# Side-chain substitutions in a minibinder against a PIN domain protein

The target was a PIN domain-containing protein from Gammaproteobacteria, and the sequence used may represent a single domain of it.

Target sequence: MKLLVDNNILIQILAPSQTGLTHPETSAILDRVAERAQAFVSEAEKRNALILIPTPVLSEFLIGVEASKYQEYLDVLNGSACFEVVDFDTAAAIECAELPDRKELAQISPGQVASKLKYDRQIVGIALAAMTDEVWSHDDSLRKIASAKGLAIKSLADIEPPAVQGQMFPPDEDA

Its site comprised Thr90, Ala91, Ile94, Glu95, Glu98, Leu128 and Ala129 in helices; Lys2, Leu50, Phe83, Glu84 and Val86 in strands; and Met1, Asn48, Ala49, Ser80, Ala81, Cys82, Met131 and Asp133 in loops.

Starting minibinder, 74 residues: SLEERAREVRRTVLELRARGILDFASSTKSEFKLEHYRELVRRIIKDKEFDSDAFLEELTPEQREFFLEQRAAV

Predicted complex (target, then binder):
């Protein structure tokens, strides 16, 4: 199983913080998001699944953390058996080029700016080239584009929080 | 035709992905990730658009051995 994650989910795995993530179908605020992210990783390990992190998602994650922490986060990802960073490579670029153009995607996901649609196309291109089984995201635009290409779509609303207390990874460092 | 173009695109992507997977397989020490690479290669070999005989000609001896093991398992 190959499980691709977006930045909102990656944040909750590596550096959990307050969030306004919602159930994708109801728009209700999702509770215990960090615990659900821990359960997601635990469930992925039980299933012998690989969690795929696209390089554009990693870039967005690193923008949100201090540069002095970059190597620390990369060491966590590289030291874990269940994570794989996946590049926007030539295969992903070809898959991205084969997606519907931005005008067609704007009809699928209206109200999105061009740079957001470009980013979302790159993520779906990576997902297709990596032969991803499930795309995990709360982002409506990304979910719609991936679904239009026949990718299975999941979110942290699809996994129940665990009864166990601890986090798999340390919380963010206090300022 | 659009269908012929789609098959050509699919074949190109499968070949690029297979090369990338074999490079990762030769560089990883993780048996967990190595099993995922084996499974991905088997998915590619099963795809009707992939020409495994032509692909073998591009491989190093180590990559060829790895690839042939997966083709035999299919």

All structures and outcomes described here were computed, and none was measured. Each step was made on, and compared with, the best design so far. Initially this was the starting design, which could not be placed reliably on the target.

## Step 1: Arginine 17 to asparagine

Changing arginine 17 to asparagine, in the binder's first helix, was expected to reduce affinity. A long, positively charged side chain became a short, neutral amide. Neither design had a dependable position on the target, so contacts could not explain the result, and Arg17 stayed.

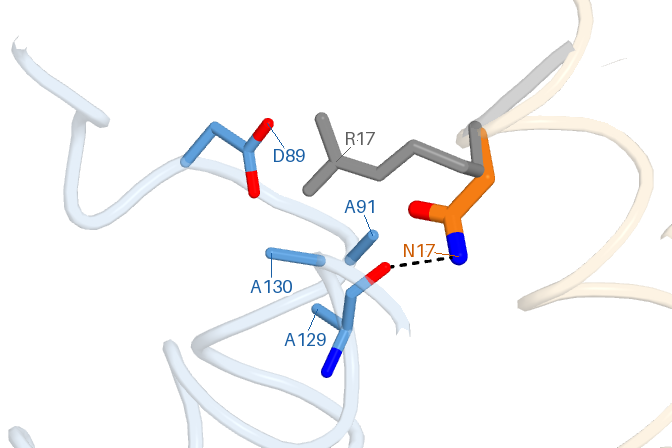
Binder arginine 17 (old side chain, gray) to asparagine (new, orange), with target Asp89, Ala91, Ala129 and Ala130 (blue). Each close-up shows one of several predicted models, with close polar atoms joined by dashes; the text goes by what most predictions agree on, which may be fewer bonds.

## Step 2: Arginine 17 to tyrosine and lysine 33 to leucine

A binder combining arginine 17 to tyrosine with lysine 33 to leucine, in the second helix, was predicted to bind worse. Both substitutions exchanged positive charge for hydrophobic surface. The binding mode remained uncertain, and neither could be blamed individually. Both were discarded.

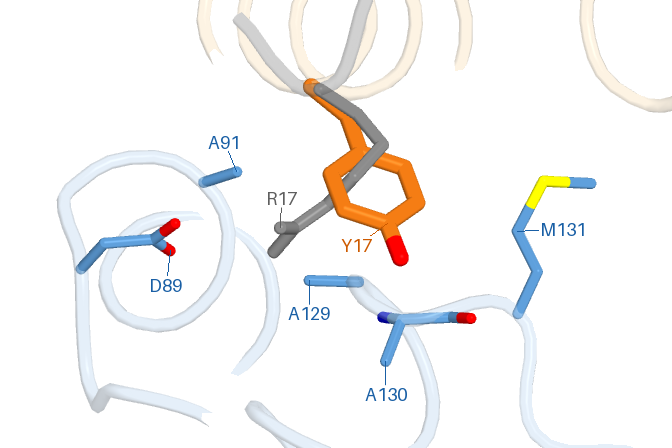
Binder arginine 17 to tyrosine, with target Asp89, Ala91, Ala129 and Met131.

## Step 3: Histidine 36 to aspartate

Predicted affinity fell with histidine 36 to aspartate. This put a short, negatively charged group in place of an imidazole ring on the binder's second helix. With no trustworthy interface before or after, the cause was unclear, and His36 was retained.

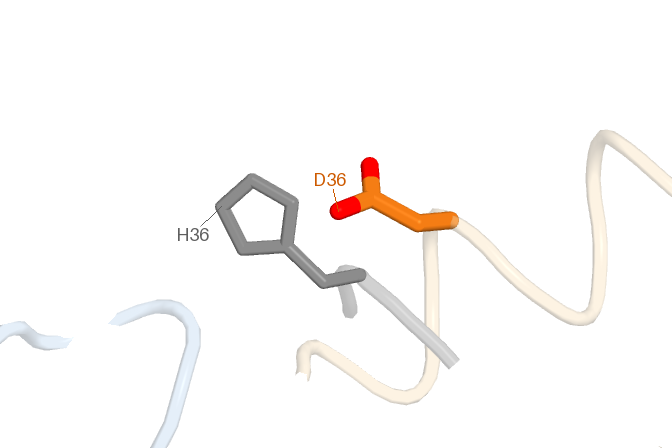
Binder histidine 36 to aspartate, with the old binder overlaid on the new pose and no target residue near enough to draw.

## Step 4: Valine 13 to phenylalanine

The substitution of valine 13 to phenylalanine was expected to reduce affinity. An aromatic ring needs much more room than valine, but neither model was certain enough to show whether that mattered on the binder's first helix. The starting design remained the best design so far.

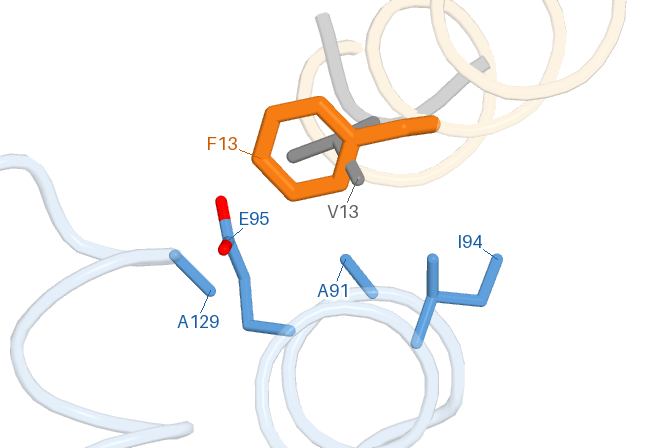
Binder valine 13 to phenylalanine, with target Ala91, Ile94, Glu95 and Ala129.

## Step 5: Arginine 17 to methionine and phenylalanine 32 to asparagine

Together, arginine 17 to methionine and phenylalanine 32 to asparagine were expected to enhance affinity. The binder now took a well-defined position. Its Met17 lay against target Ala129 and Met131, while Asn32, in the second helix, touched target Asn48 and hydrogen-bonded to the backbone of target Ala81.

Flexible, nonpolar methionine plausibly suited its hydrophobic neighbors, and asparagine offered a hydrogen-bonding amide that phenylalanine lacks. The credit belonged to the pair, and both were carried forward.

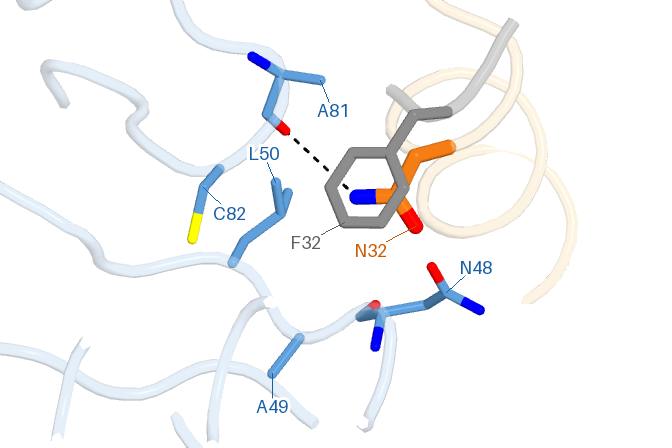
Binder phenylalanine 32 to asparagine, with target Asn48, Ala49, Leu50, Ala81 and Cys82.

## Step 6: Arginine 10 to valine and leucine 16 to lysine

With arginine 10 to valine and leucine 16 to lysine in its first helix, the binder was predicted to bind far worse. Arg10 had formed a salt bridge with target Glu95, and Leu16 had rested on target Thr90 and Ala91. The variant had no reliable placement. Losing the charge pair, bringing a charge onto a largely nonpolar patch, or both could have been responsible. Neither substitution was kept.

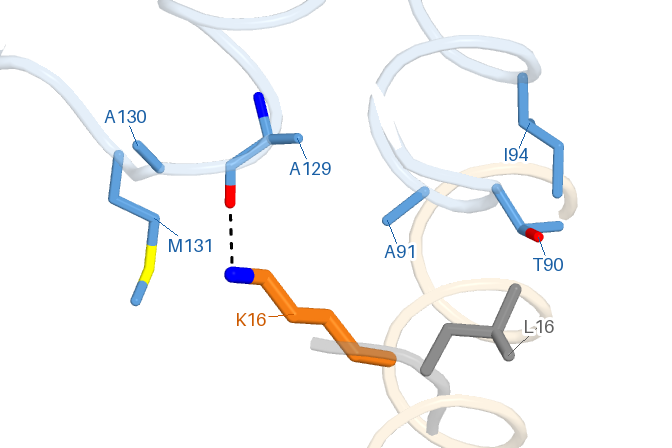
Binder leucine 16 to lysine, with target Thr90, Ala91, Ile94 and Ala129.

## Step 7: Asparagine 32 to leucine and arginine 43 to lysine

Lower affinity was predicted for asparagine 32 to leucine with arginine 43 to lysine, both in the binder's second helix. Asn32 had contacted target Asn48 and the Ala81 backbone, while Arg43 had lain along target Met131 and paired with Asp133. Afterward the interface was uncertain. Leucine's side chain cannot hydrogen-bond, whereas lysine preserves the positive charge, making position 32 the likelier, though unproven, cause. The pair was set aside.

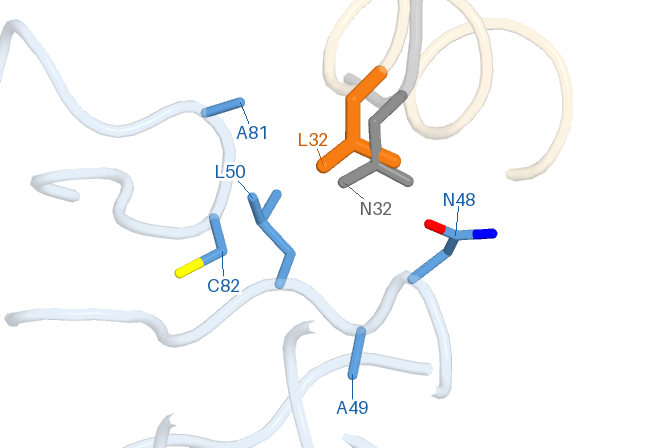
Binder asparagine 32 to leucine, with target Asn48, Ala49, Leu50, Ala81 and Cys82.

## Step 8: Valine 13 to tyrosine

Changing valine 13 to tyrosine was expected to reduce affinity sharply. Binder Val13 had nestled against Ile94 and Glu95 on a target helix, and the variant could no longer be positioned with confidence. Closely apposed helices leave little space, so the ring was probably too bulky, a reading consistent with phenylalanine in step 4. Valine stayed.

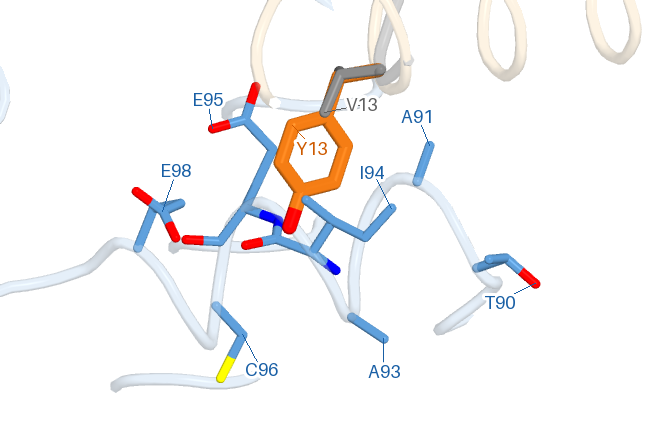
Binder valine 13 to tyrosine, overlaid on the earlier design's pose, with target Ala91, Ile94, Glu95 and Glu98.

## Step 9: Arginine 5 to lysine and histidine 36 to leucine

The variant carrying arginine 5 to lysine and histidine 36 to leucine was predicted to bind much worse. Arg5, in the binder's first helix, had formed a salt bridge with target Glu98. His36 had hydrogen-bonded to the backbone of target Asn48 while leaning on Ala49 and Leu50. No dependable interface remained. Leucine cannot replace that hydrogen bond, and lysine has less reach than arginine, so either might have contributed. Both were dropped.

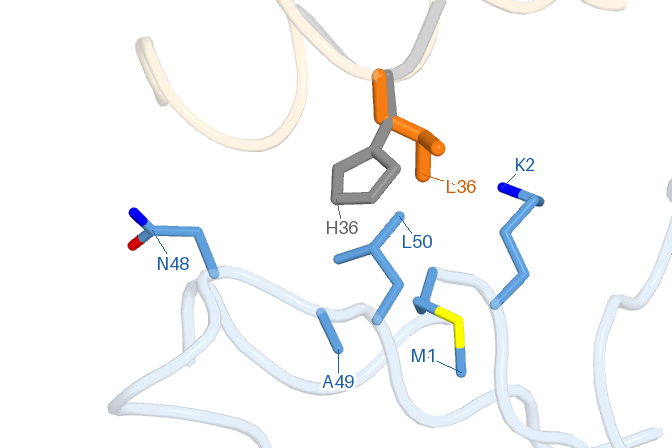
Binder histidine 36 to leucine, overlaid on the earlier design's pose, with target Met1, Asn48, Ala49 and Leu50.

## Step 10: Tyrosine 37 to isoleucine

A large loss of affinity was predicted for tyrosine 37 to isoleucine. From the binder's second helix, Tyr37 had both pressed against target Glu84 and hydrogen-bonded to it. Isoleucine is shorter and has no hydroxyl to offer a carboxylate, which may explain why the binding mode became uncertain. Tyr37 was retained.

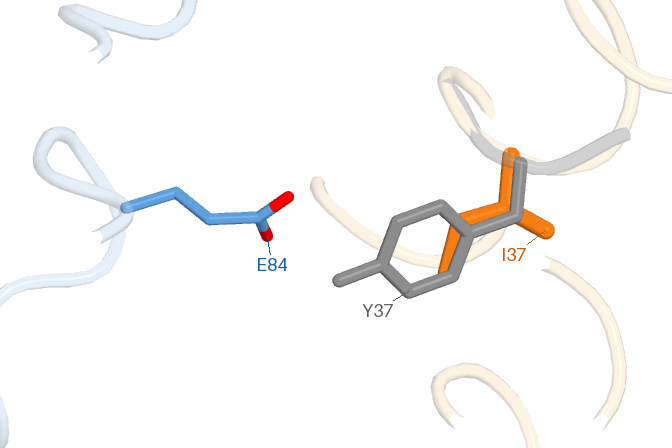
Binder tyrosine 37 to isoleucine, overlaid on the earlier design's pose, with target Glu84.

## Step 11: Histidine 36 to proline

Histidine 36 to proline was expected to reduce affinity greatly. It removed the binder ring that had met target Asn48, Ala49 and Leu50, and left no convincing complex. Proline also lacks the backbone amide hydrogen that sustains a helix, so distortion may have compounded the lost contacts. Histidine again stayed.

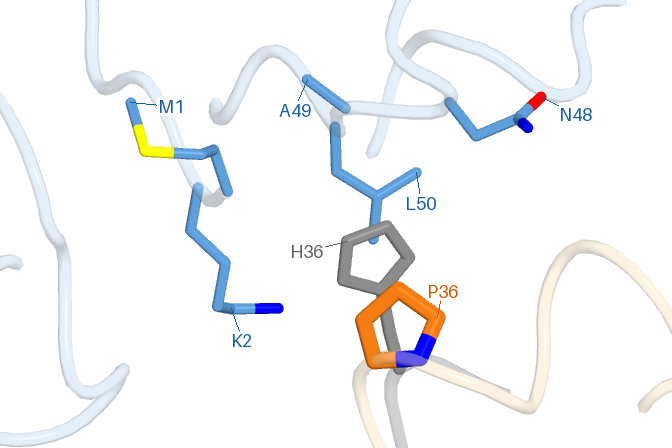
Binder histidine 36 to proline, overlaid on the earlier design's pose, with target Met1, Asn48, Ala49 and Leu50.

## Step 12: Arginine 43 to valine

After the change of arginine 43 to valine, the binder was predicted to bind far worse. Arg43 had reached both Met131 and Asp133 of the target, whereas the variant's placement was unresolved. Valine is short, uncharged and less favorable in helices, and this step could not distinguish among those possible costs. It was rejected.

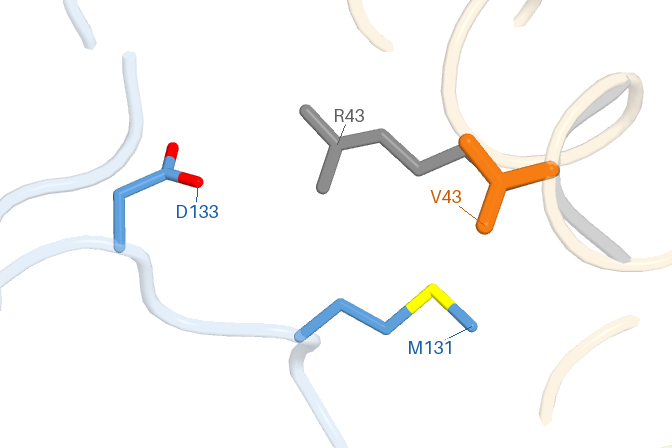
Binder arginine 43 to valine, overlaid on the earlier design's pose, with target Met131 and Asp133.

## Step 13: Leucine 40 to glycine

Changing leucine 40 to glycine was expected to enhance affinity greatly. Leu40, in the binder's second helix, had sat against target Lys2 and Met131, while Gly40 only grazed Met131.

The contacts alone did not explain the gain, and glycine usually destabilizes helices. One reasonable inference was that leucine had crowded the interface, and its removal let neighboring residues settle more comfortably. Gly40 joined Met17 and Asn32 in the best design so far.

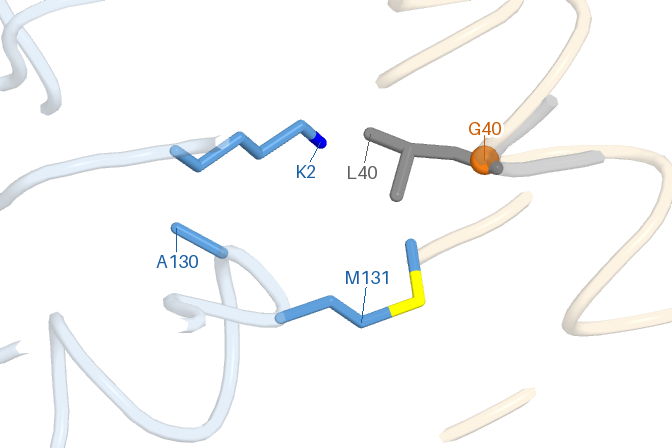
Binder leucine 40 to glycine, with target Lys2, Ala130 and Met131.

## Step 14: Phenylalanine 24 to lysine and arginine 43 to lysine

The binder with phenylalanine 24 to lysine and arginine 43 to lysine was predicted to bind better. Phe24, in the first helix, had made no consistent contact, whereas Lys24 formed a salt bridge with target Glu84. Lys43 still lay against target Met131 but lacked arginine's bridge to Asp133.

The new charge pair may have outweighed the lost one, although neither substitution was tested alone. Both were carried forward.

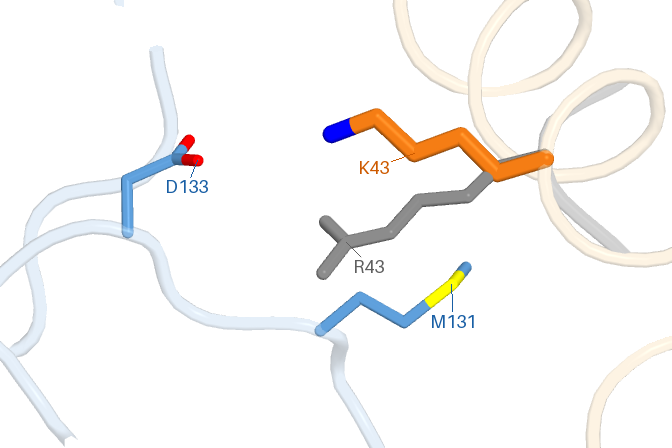
Binder arginine 43 to lysine, with target Met131 and Asp133.

## Step 15: Glycine 40 to tryptophan

Predicted affinity dropped steeply with glycine 40 to tryptophan. Where binder Gly40 had just brushed target Met131, Trp40 pressed against Lys2, Ala130 and Met131. More contact did not mean a better fit. Glycine had now outranked both leucine and tryptophan, supporting the inference that bulk here held the helix away from its preferred position. Gly40 was kept.

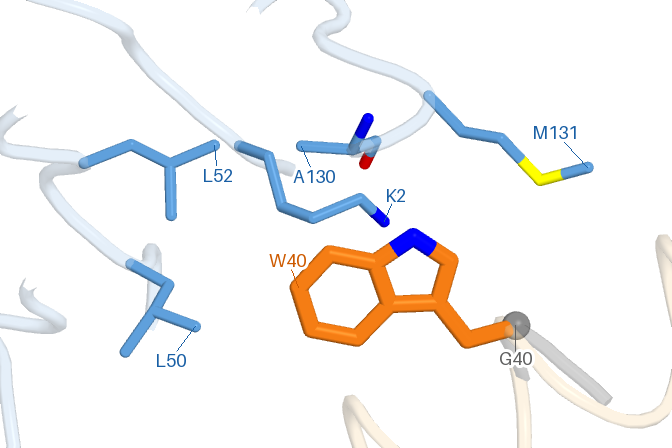
Binder glycine 40 to tryptophan, with target Lys2, Leu50, Ala130 and Met131.

## Step 16: Valine 9 to histidine and lysine 33 to methionine

Combining valine 9 to histidine with lysine 33 to methionine was expected to reduce affinity severely. Val9, in the binder's first helix, had touched target Glu98. Lys33 had stretched across target Leu50 and Ala81 to hydrogen-bond with the Phe83 backbone. The variant could not be placed reliably. Histidine may have been too large, and methionine, like the leucine of step 2, lacks lysine's hydrogen-bond donor. The effects could not be separated, and neither substitution was adopted.

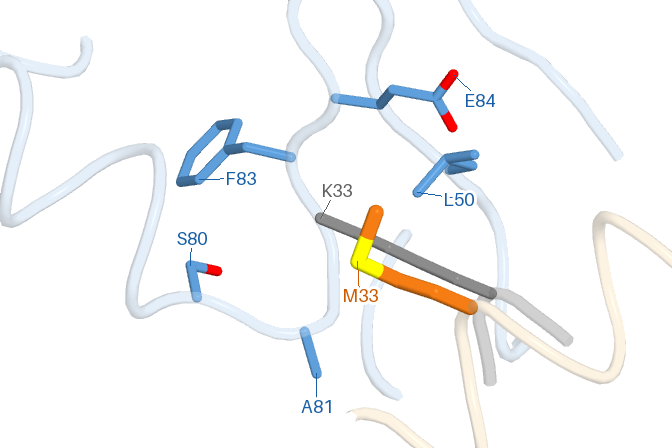
Binder lysine 33 to methionine, with target Leu50, Ala81, Phe83 and Glu84.

## The best design and what the target favors

The best design overall came from step 14 and carried Met17, Lys24, Asn32, Gly40 and Lys43. It had a confidently modelled interface and was predicted to bind far better than the starting design.

Final sequence: SLEERAREVRRTVLELMARGILDKASSTKSENKLEHYREGVRKIIKDKEFDSDAFLEELTPEQREFFLEQRAAV

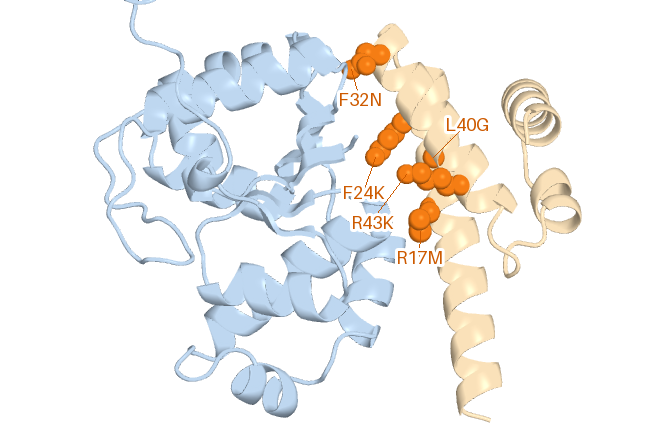
The whole final complex, with the target in pale blue, the binder in pale orange and side chains that differ from the start as orange spheres.

On the binder's first helix, the predictions favored modestly sized nonpolar side chains: Val9 against target Glu98, Val13 against Ile94 and Glu95, Leu16 against Thr90 and Ala91, and Met17 against Ala129 and Met131. Positive charges complemented them, with binder Arg10 and Lys24 pairing with target Glu95 and Glu84, respectively.

On the second helix, they favored side chains that combined packing with hydrogen bonding. Binder Asn32, Lys33 and His36 engaged the target backbone at Ala81, Phe83 and Asn48, respectively, and Tyr37 engaged Glu84. Around target Met131, the preferred arrangement was glycine at binder position 40 and a long, positively charged residue at 43, alongside Ile44, which was never varied.

The predictions argued against aromatic rings at binder position 13, bulk at 40, valine at 43, and giving up the hydrogen-bonding rings at 36 and 37. Evidence against nonpolar residues at 10, 32 and 33, lysine at 16 and histidine at 9 was less direct, because it came only from paired substitutions.